# Designing a nanobody against a bacterial DUF4258 protein

The target is a bacterial protein containing a DUF4258 domain. Its binding site combines strands, a helical edge and loops, presenting aromatic side chains alongside several positive charges.

Target sequence: MNIEFSRHALRRIKLYGISESDVKKIIAKSKKLNKGYNEIIEPVPNFKYPIKVVLTREDDYLTIITAYPLKRGLK

Starting nanobody sequence: QVQLQESGGGLVQPGGSLRLSCAASGRTSSIFADSWFRQAPGKEREFVAVANWEIGRTFYADSVQGRFTVSRDDAKNTVYLQMNSLKPEDTAVYYCAIELLDDDGVIYQYWGQGTQVTVSS

In silico complex, binder last:
Amino acid sequence: MNIEFSRHALRRIKLYGISESDVKKIIAKSKKLNKGYNEIIEPVPNFKYPIKVVLTREDDYLTIITAYPLKRGLK
Amino acid sequence: QVQLQESGGGLVQPGGSLRLSCAASGRTSSIFADSWFRQAPGKEREFVAVANWEIGRTFYADSVQGRFTVSRDDAKNTVYLQMNSLKPEDTAVYYCAIELLDDDGVIYQYWGQGTQVTVSS
């Protein structure tokens, strides 16, 4: 799998202190990636909330669209 | 606090159309995304569609691409899912979800209660 980060994704992960390595580990834990749009939400050590990663898949290429911590389940 | 209420579900014949609504009440400034998911009996909840306001793009699951359309009426704080050419495989409880930036700088996800869509002869 070839992983490319969009410029937006790079800005977003920098804002939240998420590394490219953190994102790649989240993707590696995913059991299935659909063709096209994907959302992956995983807890990551050292983060208070799970990290959501949004990506698109085309063949062997993954484009990271954005990533950010997400607090789920409020009320 | 944000509350979401879906509506517009019901029974429809194959090939028919329905429009689902998701009305948000409470504070909804700084919306990141409006999403639709569905869950059929005995199956995992699955992604249907998302309007990602962060990047200004809308995405659809392959199974609904070309048949379903997401739109938003900002004045009514309501997002819609227009479902055309419905198939029995579309039978499910449909859920809306919203992600927004709250006062504490954290992105929060809220879910609606669901509305039943049944596609049957």

Numbering runs sequentially along each chain rather than following an antibody scheme. All structures and binding effects described here are computed predictions, not experimental findings.

In the starting model, the nanobody's CDR1 and CDR2 loops reach target His8 and Arg12, while CDR2 and the framework cover target Tyr37. CDR3 runs alongside the target stretch from Tyr68 to Leu74. Each candidate is built from the best design so far, initially this starting nanobody, and mutations always refer to the binder.

## Glu99→Ser + Tyr110→Val

The first candidate carries Glu99→Ser + Tyr110→Val, and its predicted binding is far weaker than that of the starting design. In CDR3, Glu99 forms a salt bridge with target Lys52 and a hydrogen bond with target Tyr68, while Tyr110 rests against target Leu74. Serine lacks glutamate's charge and reach, and valine offers less surface than tyrosine. Either loss could matter, but the candidate cannot be placed reliably on the target. Both mutations are discarded.

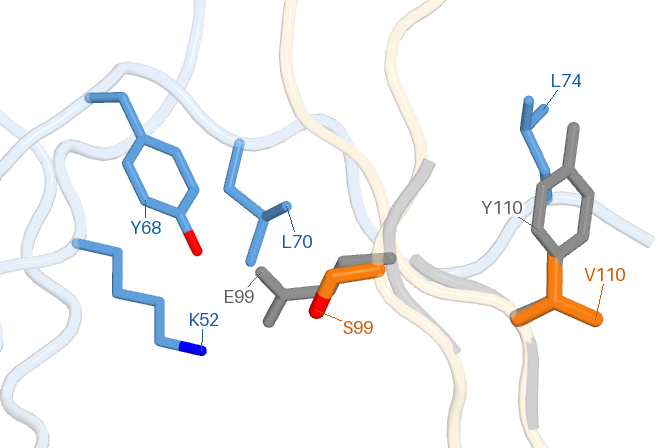
Glu99→Ser + Tyr110→Val overlaid on the earlier pose, with old side chains gray, new ones orange, and target Lys52, Tyr68, Leu70 and Leu74 blue. Throughout, dashed lines are the polar contacts of just the one model drawn; the discussion ignores those that don't recur across predictions.

## Phe59→His + Tyr108→Asp

The binder with Phe59→His + Tyr108→Asp should bind much less avidly than the starting design. His59 in CDR2 still meets target Tyr37, and Asp108 in CDR3 keeps contact with target Lys71 while adding a salt bridge to target Arg72. However, the nanobody repositions and loses contacts with target His8, Arg12 and Tyr68. The new charge pair seems poor compensation, and neither mutation is kept.

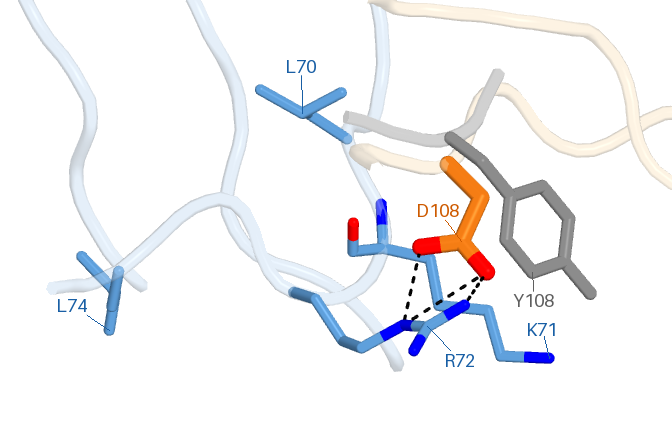
Tyr108→Asp beside target Leu70, Lys71, Arg72 and Leu74.

## Gln109→Arg

Once Gln109→Arg is introduced, the binder is predicted to hold the target far more loosely. Gln109 in CDR3 lies against target Leu70 and makes a backbone hydrogen bond with target Lys71. With arginine, the binder settles differently, position 109 has no lasting contact, and binder Ile107 leaves target Leu70. Disrupted backbone pairing is a plausible cause in this design, so glutamine stays.

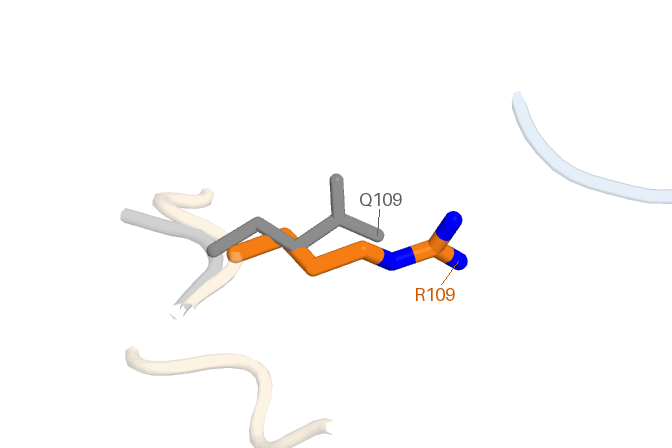
Gln109→Arg with the old binder overlaid on the new pose, where no target residue is near enough to draw.

## Phe32→Val + Glu54→Asp + Tyr108→Asp

For Phe32→Val + Glu54→Asp + Tyr108→Asp, modelled binding is far weaker than that of the starting design. Phe32 in CDR1 covers target Arg12 and Tyr68. Glu54 in CDR2 pairs with target Arg12 and hydrogen-bonds to target His8 and Thr66, while Tyr108 leans on target Lys71. Every replacement is smaller and may fall short of its partners. No dependable binding arrangement emerges, and all three are dropped.

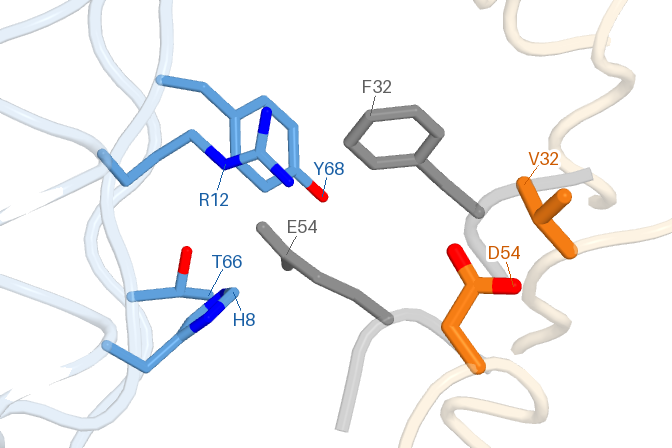
Glu54→Asp and Phe32→Val overlaid on the earlier pose, near target His8, Arg12, Thr66 and Tyr68.

## Asn52→Phe

The binder with Asn52→Phe should bind more avidly than the starting design. Asn52 in CDR2 only grazes target Thr66, whereas phenylalanine reaches target Tyr37 and Val54. Its ring probably covers nonpolar strand surface that the small amide leaves unused. This candidate becomes the best design so far.

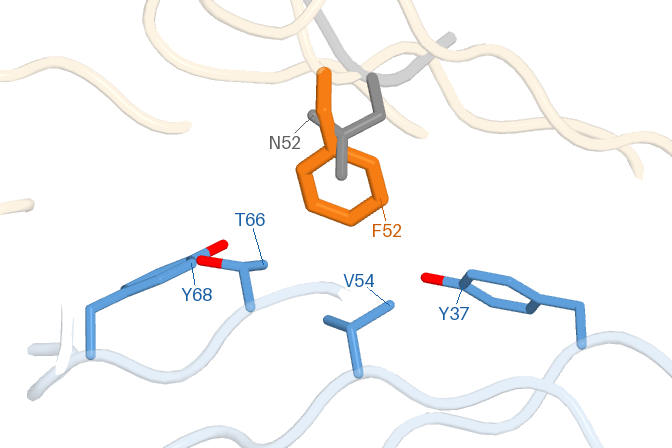
Asn52→Phe among target Tyr37, Val54, Thr66 and Tyr68.

## Phe32→Tyr + Val106→Gln + Tyr108→Val

With Phe32→Tyr + Val106→Gln + Tyr108→Val in place, the binder is predicted to bind more tightly. Tyr32 retains the ring contacts with target Arg12 and Tyr68 and adds hydrogen bonds to target His8 and Thr66. In CDR3, Gln106 stays against target Tyr49, reaches target Lys71 and hydrogen-bonds to the backbone of target Pro69. Val108 still touches target Lys71.

Elsewhere, binder Tyr110 gains target Gly73 and binder Ile107 loses target Leu70. Adding polar bonds while preserving most packing may explain the gain, though no single mutation can be credited. All three are carried forward.

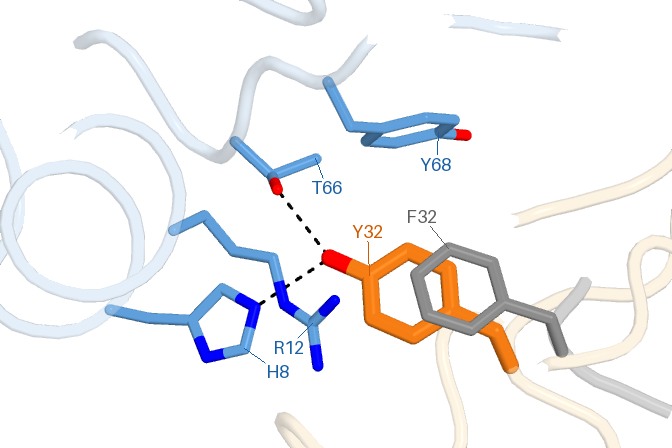
Phe32→Tyr beside target His8, Arg12, Thr66 and Tyr68.

## Ser30→Arg + Val108→Tyr + Gln109→Arg

For Ser30→Arg + Val108→Tyr + Gln109→Arg, predicted binding is on par with that of the best design so far. Position 30 in CDR1 engages the target with neither side chain, and Tyr108 adds contact with target Gly73. Arg109 keeps the backbone pairing and forms a salt bridge with target Glu39, but approaches the positive target Lys52. Binder Tyr32 also slips from target Arg12. Gains and losses may cancel, and the mutations are not kept.

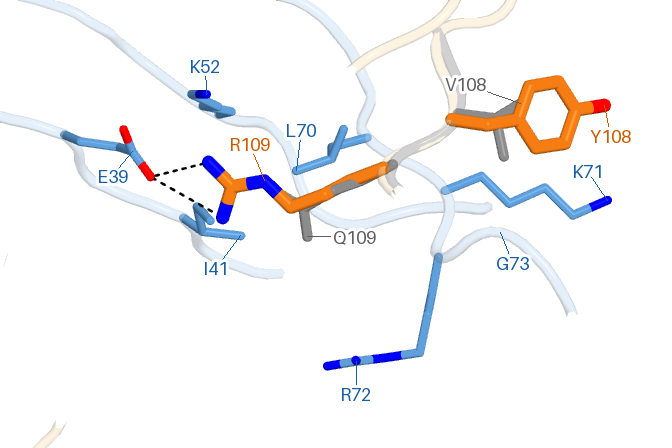
Gln109→Arg and Val108→Tyr near target Glu39, Lys52, Leu70, Lys71 and Gly73.

## Ile55→Ser

The binder with Ile55→Ser should bind less avidly than the best design so far. Both side chains at this CDR2 position touch target His8, but with serine, binder Tyr32 loses its packing against that histidine and binder Phe52 loses target Thr66. Isoleucine's bulk may help seat its neighbours, and it is retained.

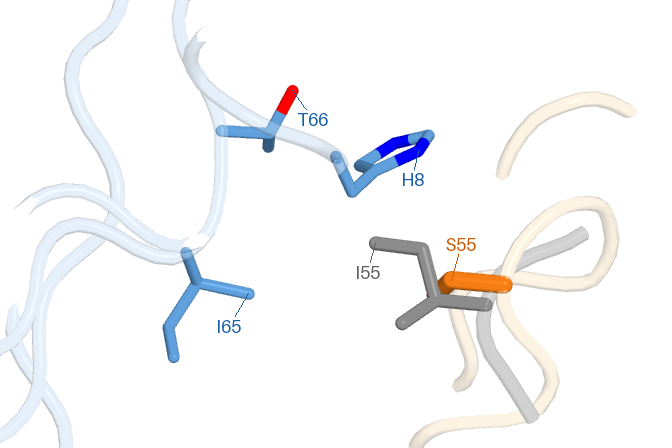
Ile55→Ser near target His8, Ile65 and Thr66.

## Leu101→Glu + Val108→Tyr

Once Leu101→Glu + Val108→Tyr is introduced, the binder is expected to bind much as before. Leu101 in CDR3 merely brushes target Arg12 and Tyr16, whereas glutamate forms a salt bridge with that arginine. Tyr108 maintains contact with target Lys71, but binder Gln106 loses it, possibly offsetting the new attraction. Neither mutation is kept.

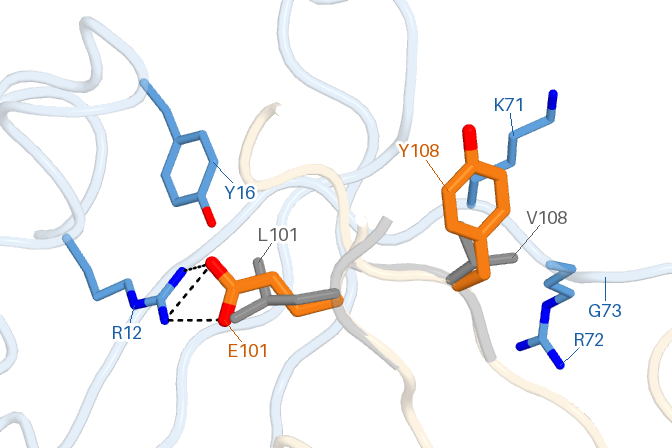
Val108→Tyr and Leu101→Glu with target Arg12, Tyr16, Lys71, Arg72 and Gly73.

## Gln109→Arg

With Gln109→Arg alone on the current design, computed binding is on par with that of the best design so far. Arginine preserves the contact with target Leu70 and the backbone bonds to target Lys71 and Gly73. Its attraction to target Glu39 may be balanced by repulsion from target Lys52. The contrast with the starting design suggests that arginine is tolerated when the surrounding interface holds the backbone in place. Glutamine stays.

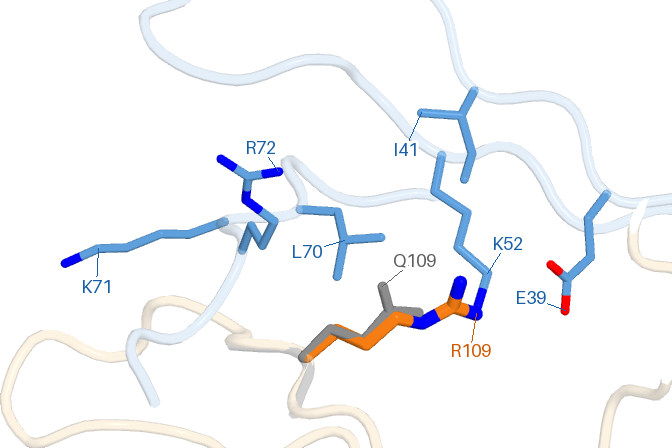
Gln109→Arg near target Glu39, Lys52, Leu70 and Lys71.

## Tyr32→Phe + Val108→Thr

The binder with Tyr32→Phe + Val108→Thr should bind about as avidly as the best design so far. Phe32 gives up the hydrogen bonds to target His8 and Thr66 but still covers target Arg12 and Tyr68. Thr108 touches target Lys71 as valine does, while binder Gln106 loses its bond to target Pro69. These hydrogen bonds thus appear dispensable here, suggesting that the ring at 32 matters more than its hydroxyl. The design stays unchanged.

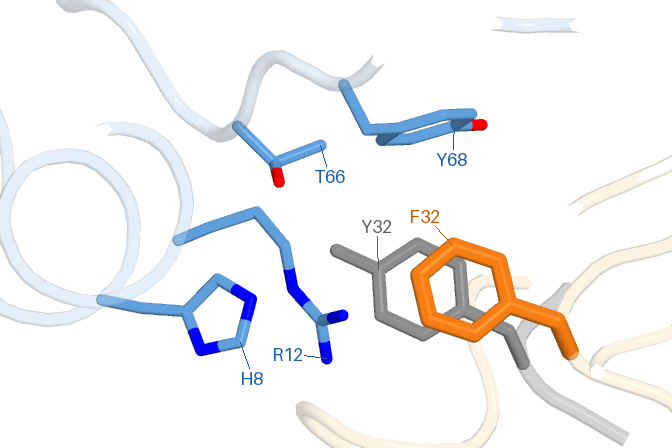
Tyr32→Phe beside target His8, Arg12, Thr66 and Tyr68.

## Gly105→Ser

After Gly105→Ser, the binder is predicted to bind essentially as before. This CDR3 position hydrogen-bonds to target Tyr16 through its backbone, which serine does equally well. The added side chain finds no new partner, and glycine remains.

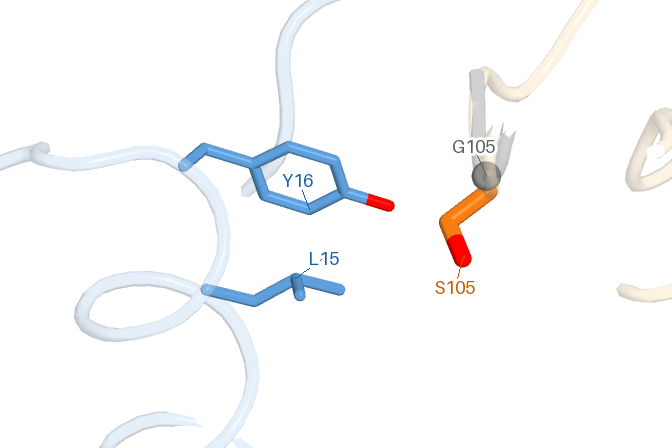
Gly105→Ser near target Leu15 and Tyr16.

## Leu100→Phe + Val108→Tyr

For Leu100→Phe + Val108→Tyr, modelled binding matches that of the best design so far. Neither leucine nor phenylalanine at CDR3 position 100 holds a persistent target contact, and Tyr108 still meets target Lys71. Binder Tyr32 loses target Arg12 and binder Gln106 loses target Lys71, without evident cost. The larger rings seem to add little and are not kept.

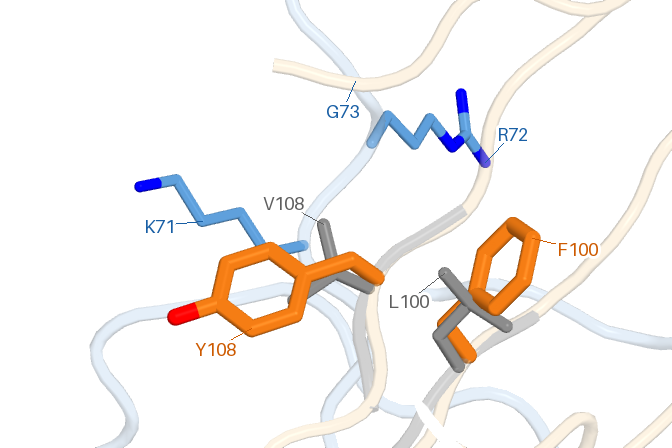
Val108→Tyr and Leu100→Phe with target Lys71, Arg72 and Gly73.

## Glu54→Tyr + Ile55→Tyr + Val108→Gln

The binder with Glu54→Tyr + Ile55→Tyr + Val108→Gln should bind far less avidly than the best design so far. The mutations remove the Glu54 salt bridge with target Arg12, put bulky rings where Glu54 and Ile55 meet target His8, and change the side chain touching target Lys71. Lost charge and crowding are plausible causes, but the modelled placement is too uncertain to tell. All three are discarded.

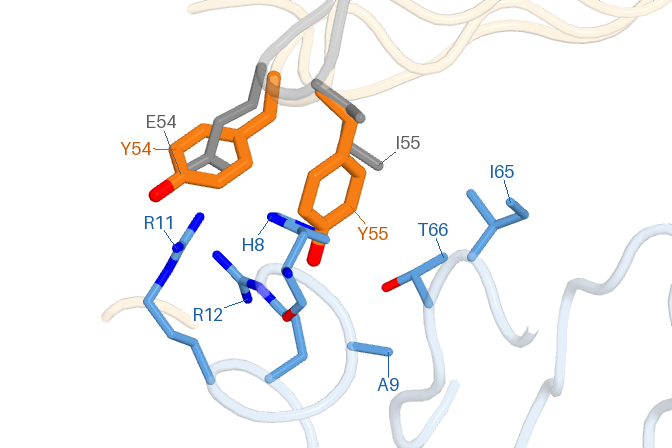
Ile55→Tyr and Glu54→Tyr overlaid on the earlier pose, near target His8, Arg12, Ile65 and Thr66.

## Val50→Leu

Once Val50→Leu is introduced, the binder is predicted to bind far more loosely. Val50 in CDR2 sits against target Tyr37, and the leucine candidate yields no trustworthy complex. Both residues are hydrophobic, so shape is the likely problem: leucine is longer, branches farther out and may not fit. Valine stays.

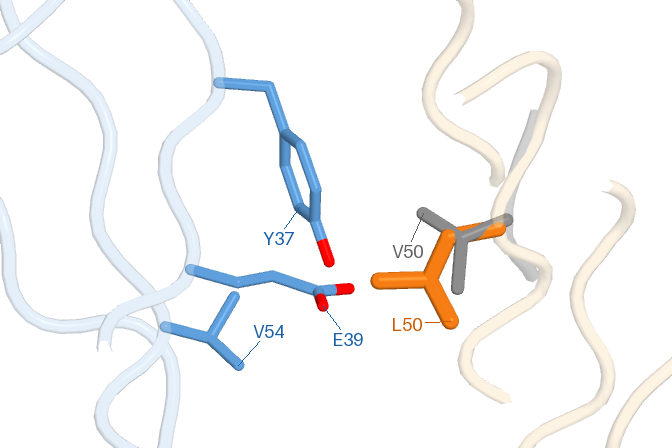
Val50→Leu overlaid on the earlier pose, near target Tyr37, Glu39 and Val54.

## Phe52→Tyr

For Phe52→Tyr, predicted binding is on par with that of the best design so far. Tyrosine preserves the ring contacts with target Tyr37, Val54 and Thr66 and adds a hydrogen bond to target Tyr37. That bond may only repay the cost of taking a hydroxyl out of water. Phenylalanine is retained.

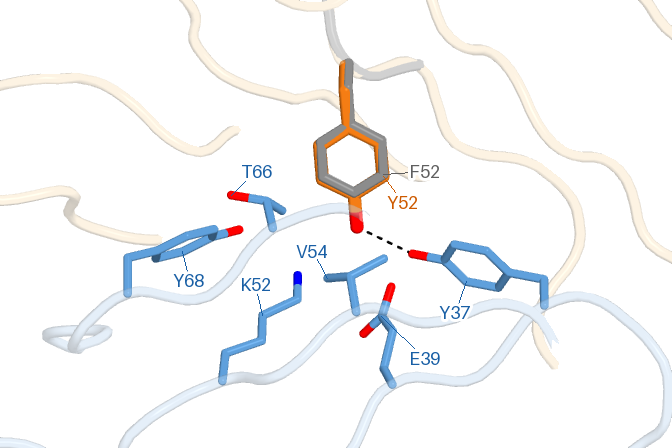
Phe52→Tyr among target Tyr37, Val54, Thr66 and Tyr68.

## Tyr32→Val + Phe59→Pro + Gln109→Arg

The binder with Tyr32→Val + Phe59→Pro + Gln109→Arg should bind much less avidly than the best design so far. Val32 loses target His8, Arg12 and Thr66 and scarcely reaches target Tyr68. Pro59 keeps target Tyr37 but loses target Thr56 and Ile65. Arg109 again lies between target Glu39 and Lys52. Other contacts fall away, although binder Asp102 gains a salt bridge with target Lys71. Since Arg109 alone is tolerated in this design, removing one or both aromatic rings is the likelier cause. None of the mutations is kept.

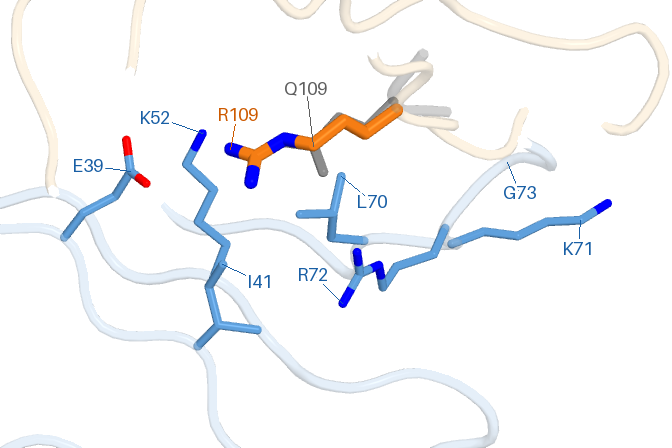
Gln109→Arg near target Glu39, Lys52, Leu70, Lys71 and Gly73.

## Ser30→Arg + Leu101→Glu

With Ser30→Arg + Leu101→Glu in place, the binder is predicted to bind more tightly. Glu101 replaces a glancing leucine contact with a salt bridge to target Arg12. Arg30, unlike the disengaged serine, approaches that same arginine, which should be repulsive. The salt bridge is the more obvious benefit, but each mutation has appeared earlier in a combination without predicted gain, so the contacts do not fully explain this result. Both are carried forward.

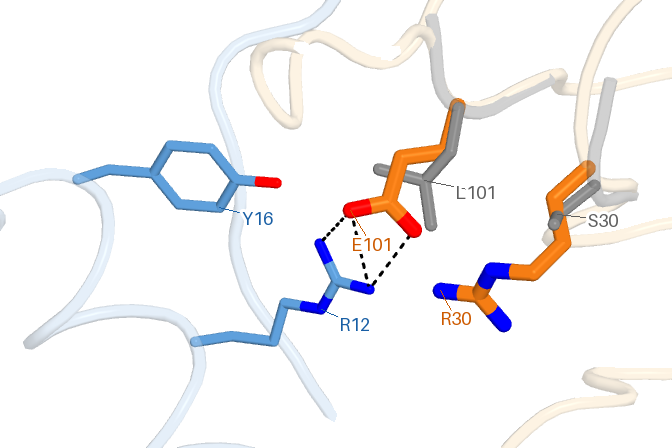
Leu101→Glu and Ser30→Arg with target Arg12 and Tyr16.

## The final design

The best design overall carries Ser30→Arg + Phe32→Tyr + Asn52→Phe + Leu101→Glu + Val106→Gln + Tyr108→Val. It is predicted to bind far more strongly than the starting nanobody, and its interface is modelled with confidence.

Final nanobody sequence: QVQLQESGGGLVQPGGSLRLSCAASGRTSRIYADSWFRQAPGKEREFVAVAFWEIGRTFYADSVQGRFTVSRDDAKNTVYLQMNSLKPEDTAVYYCAIELEDDDGQIVQYWGQGTQVTVSS

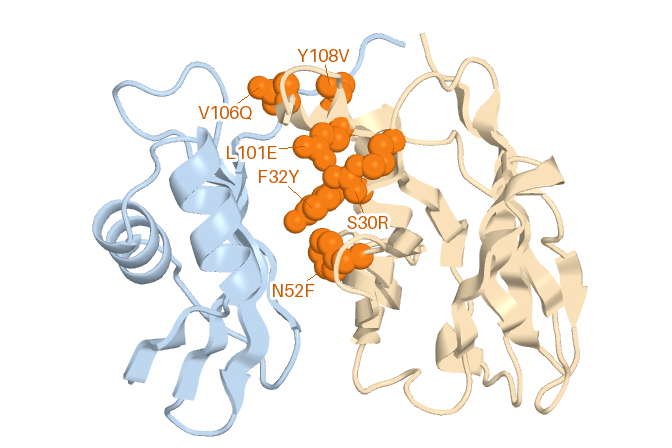
The whole final complex, with the target pale blue, the binder pale orange and side chains that differ from the start as orange spheres.

## What this target wants from a binder

The predictions favor close nonpolar packing over target Tyr37 and Val54. Binder position 52 suits phenylalanine or tyrosine, flanked by Phe47, a compact Val50 and an aromatic Phe59. Near target His8, Arg12 and Tyr68, they favor an aromatic residue at binder position 32 and isoleucine at 55.

Glutamates complement the target's positive charges: binder Glu99 faces target Lys52, while binder Glu54 and Glu101 face target Arg12. Their individual contributions remain unresolved. CDR3 should also keep its backbone pairing with target Lys71 and Gly73 through binder positions 107 and 109, with glutamine the safer choice at 109. Binder Gln106 belongs to a favored combination, and position 108 accepts valine, threonine or tyrosine.

The predictions argue against leucine at binder position 50 and serine at 55. Less certainly, because the evidence comes from combined mutations, they disfavor removing the rings at 32 and 59, replacing the glutamates at 54 and 99, or placing aspartate at 108. An added salt bridge or hydrogen bond is no guarantee of better predicted binding, especially when it disturbs existing packing.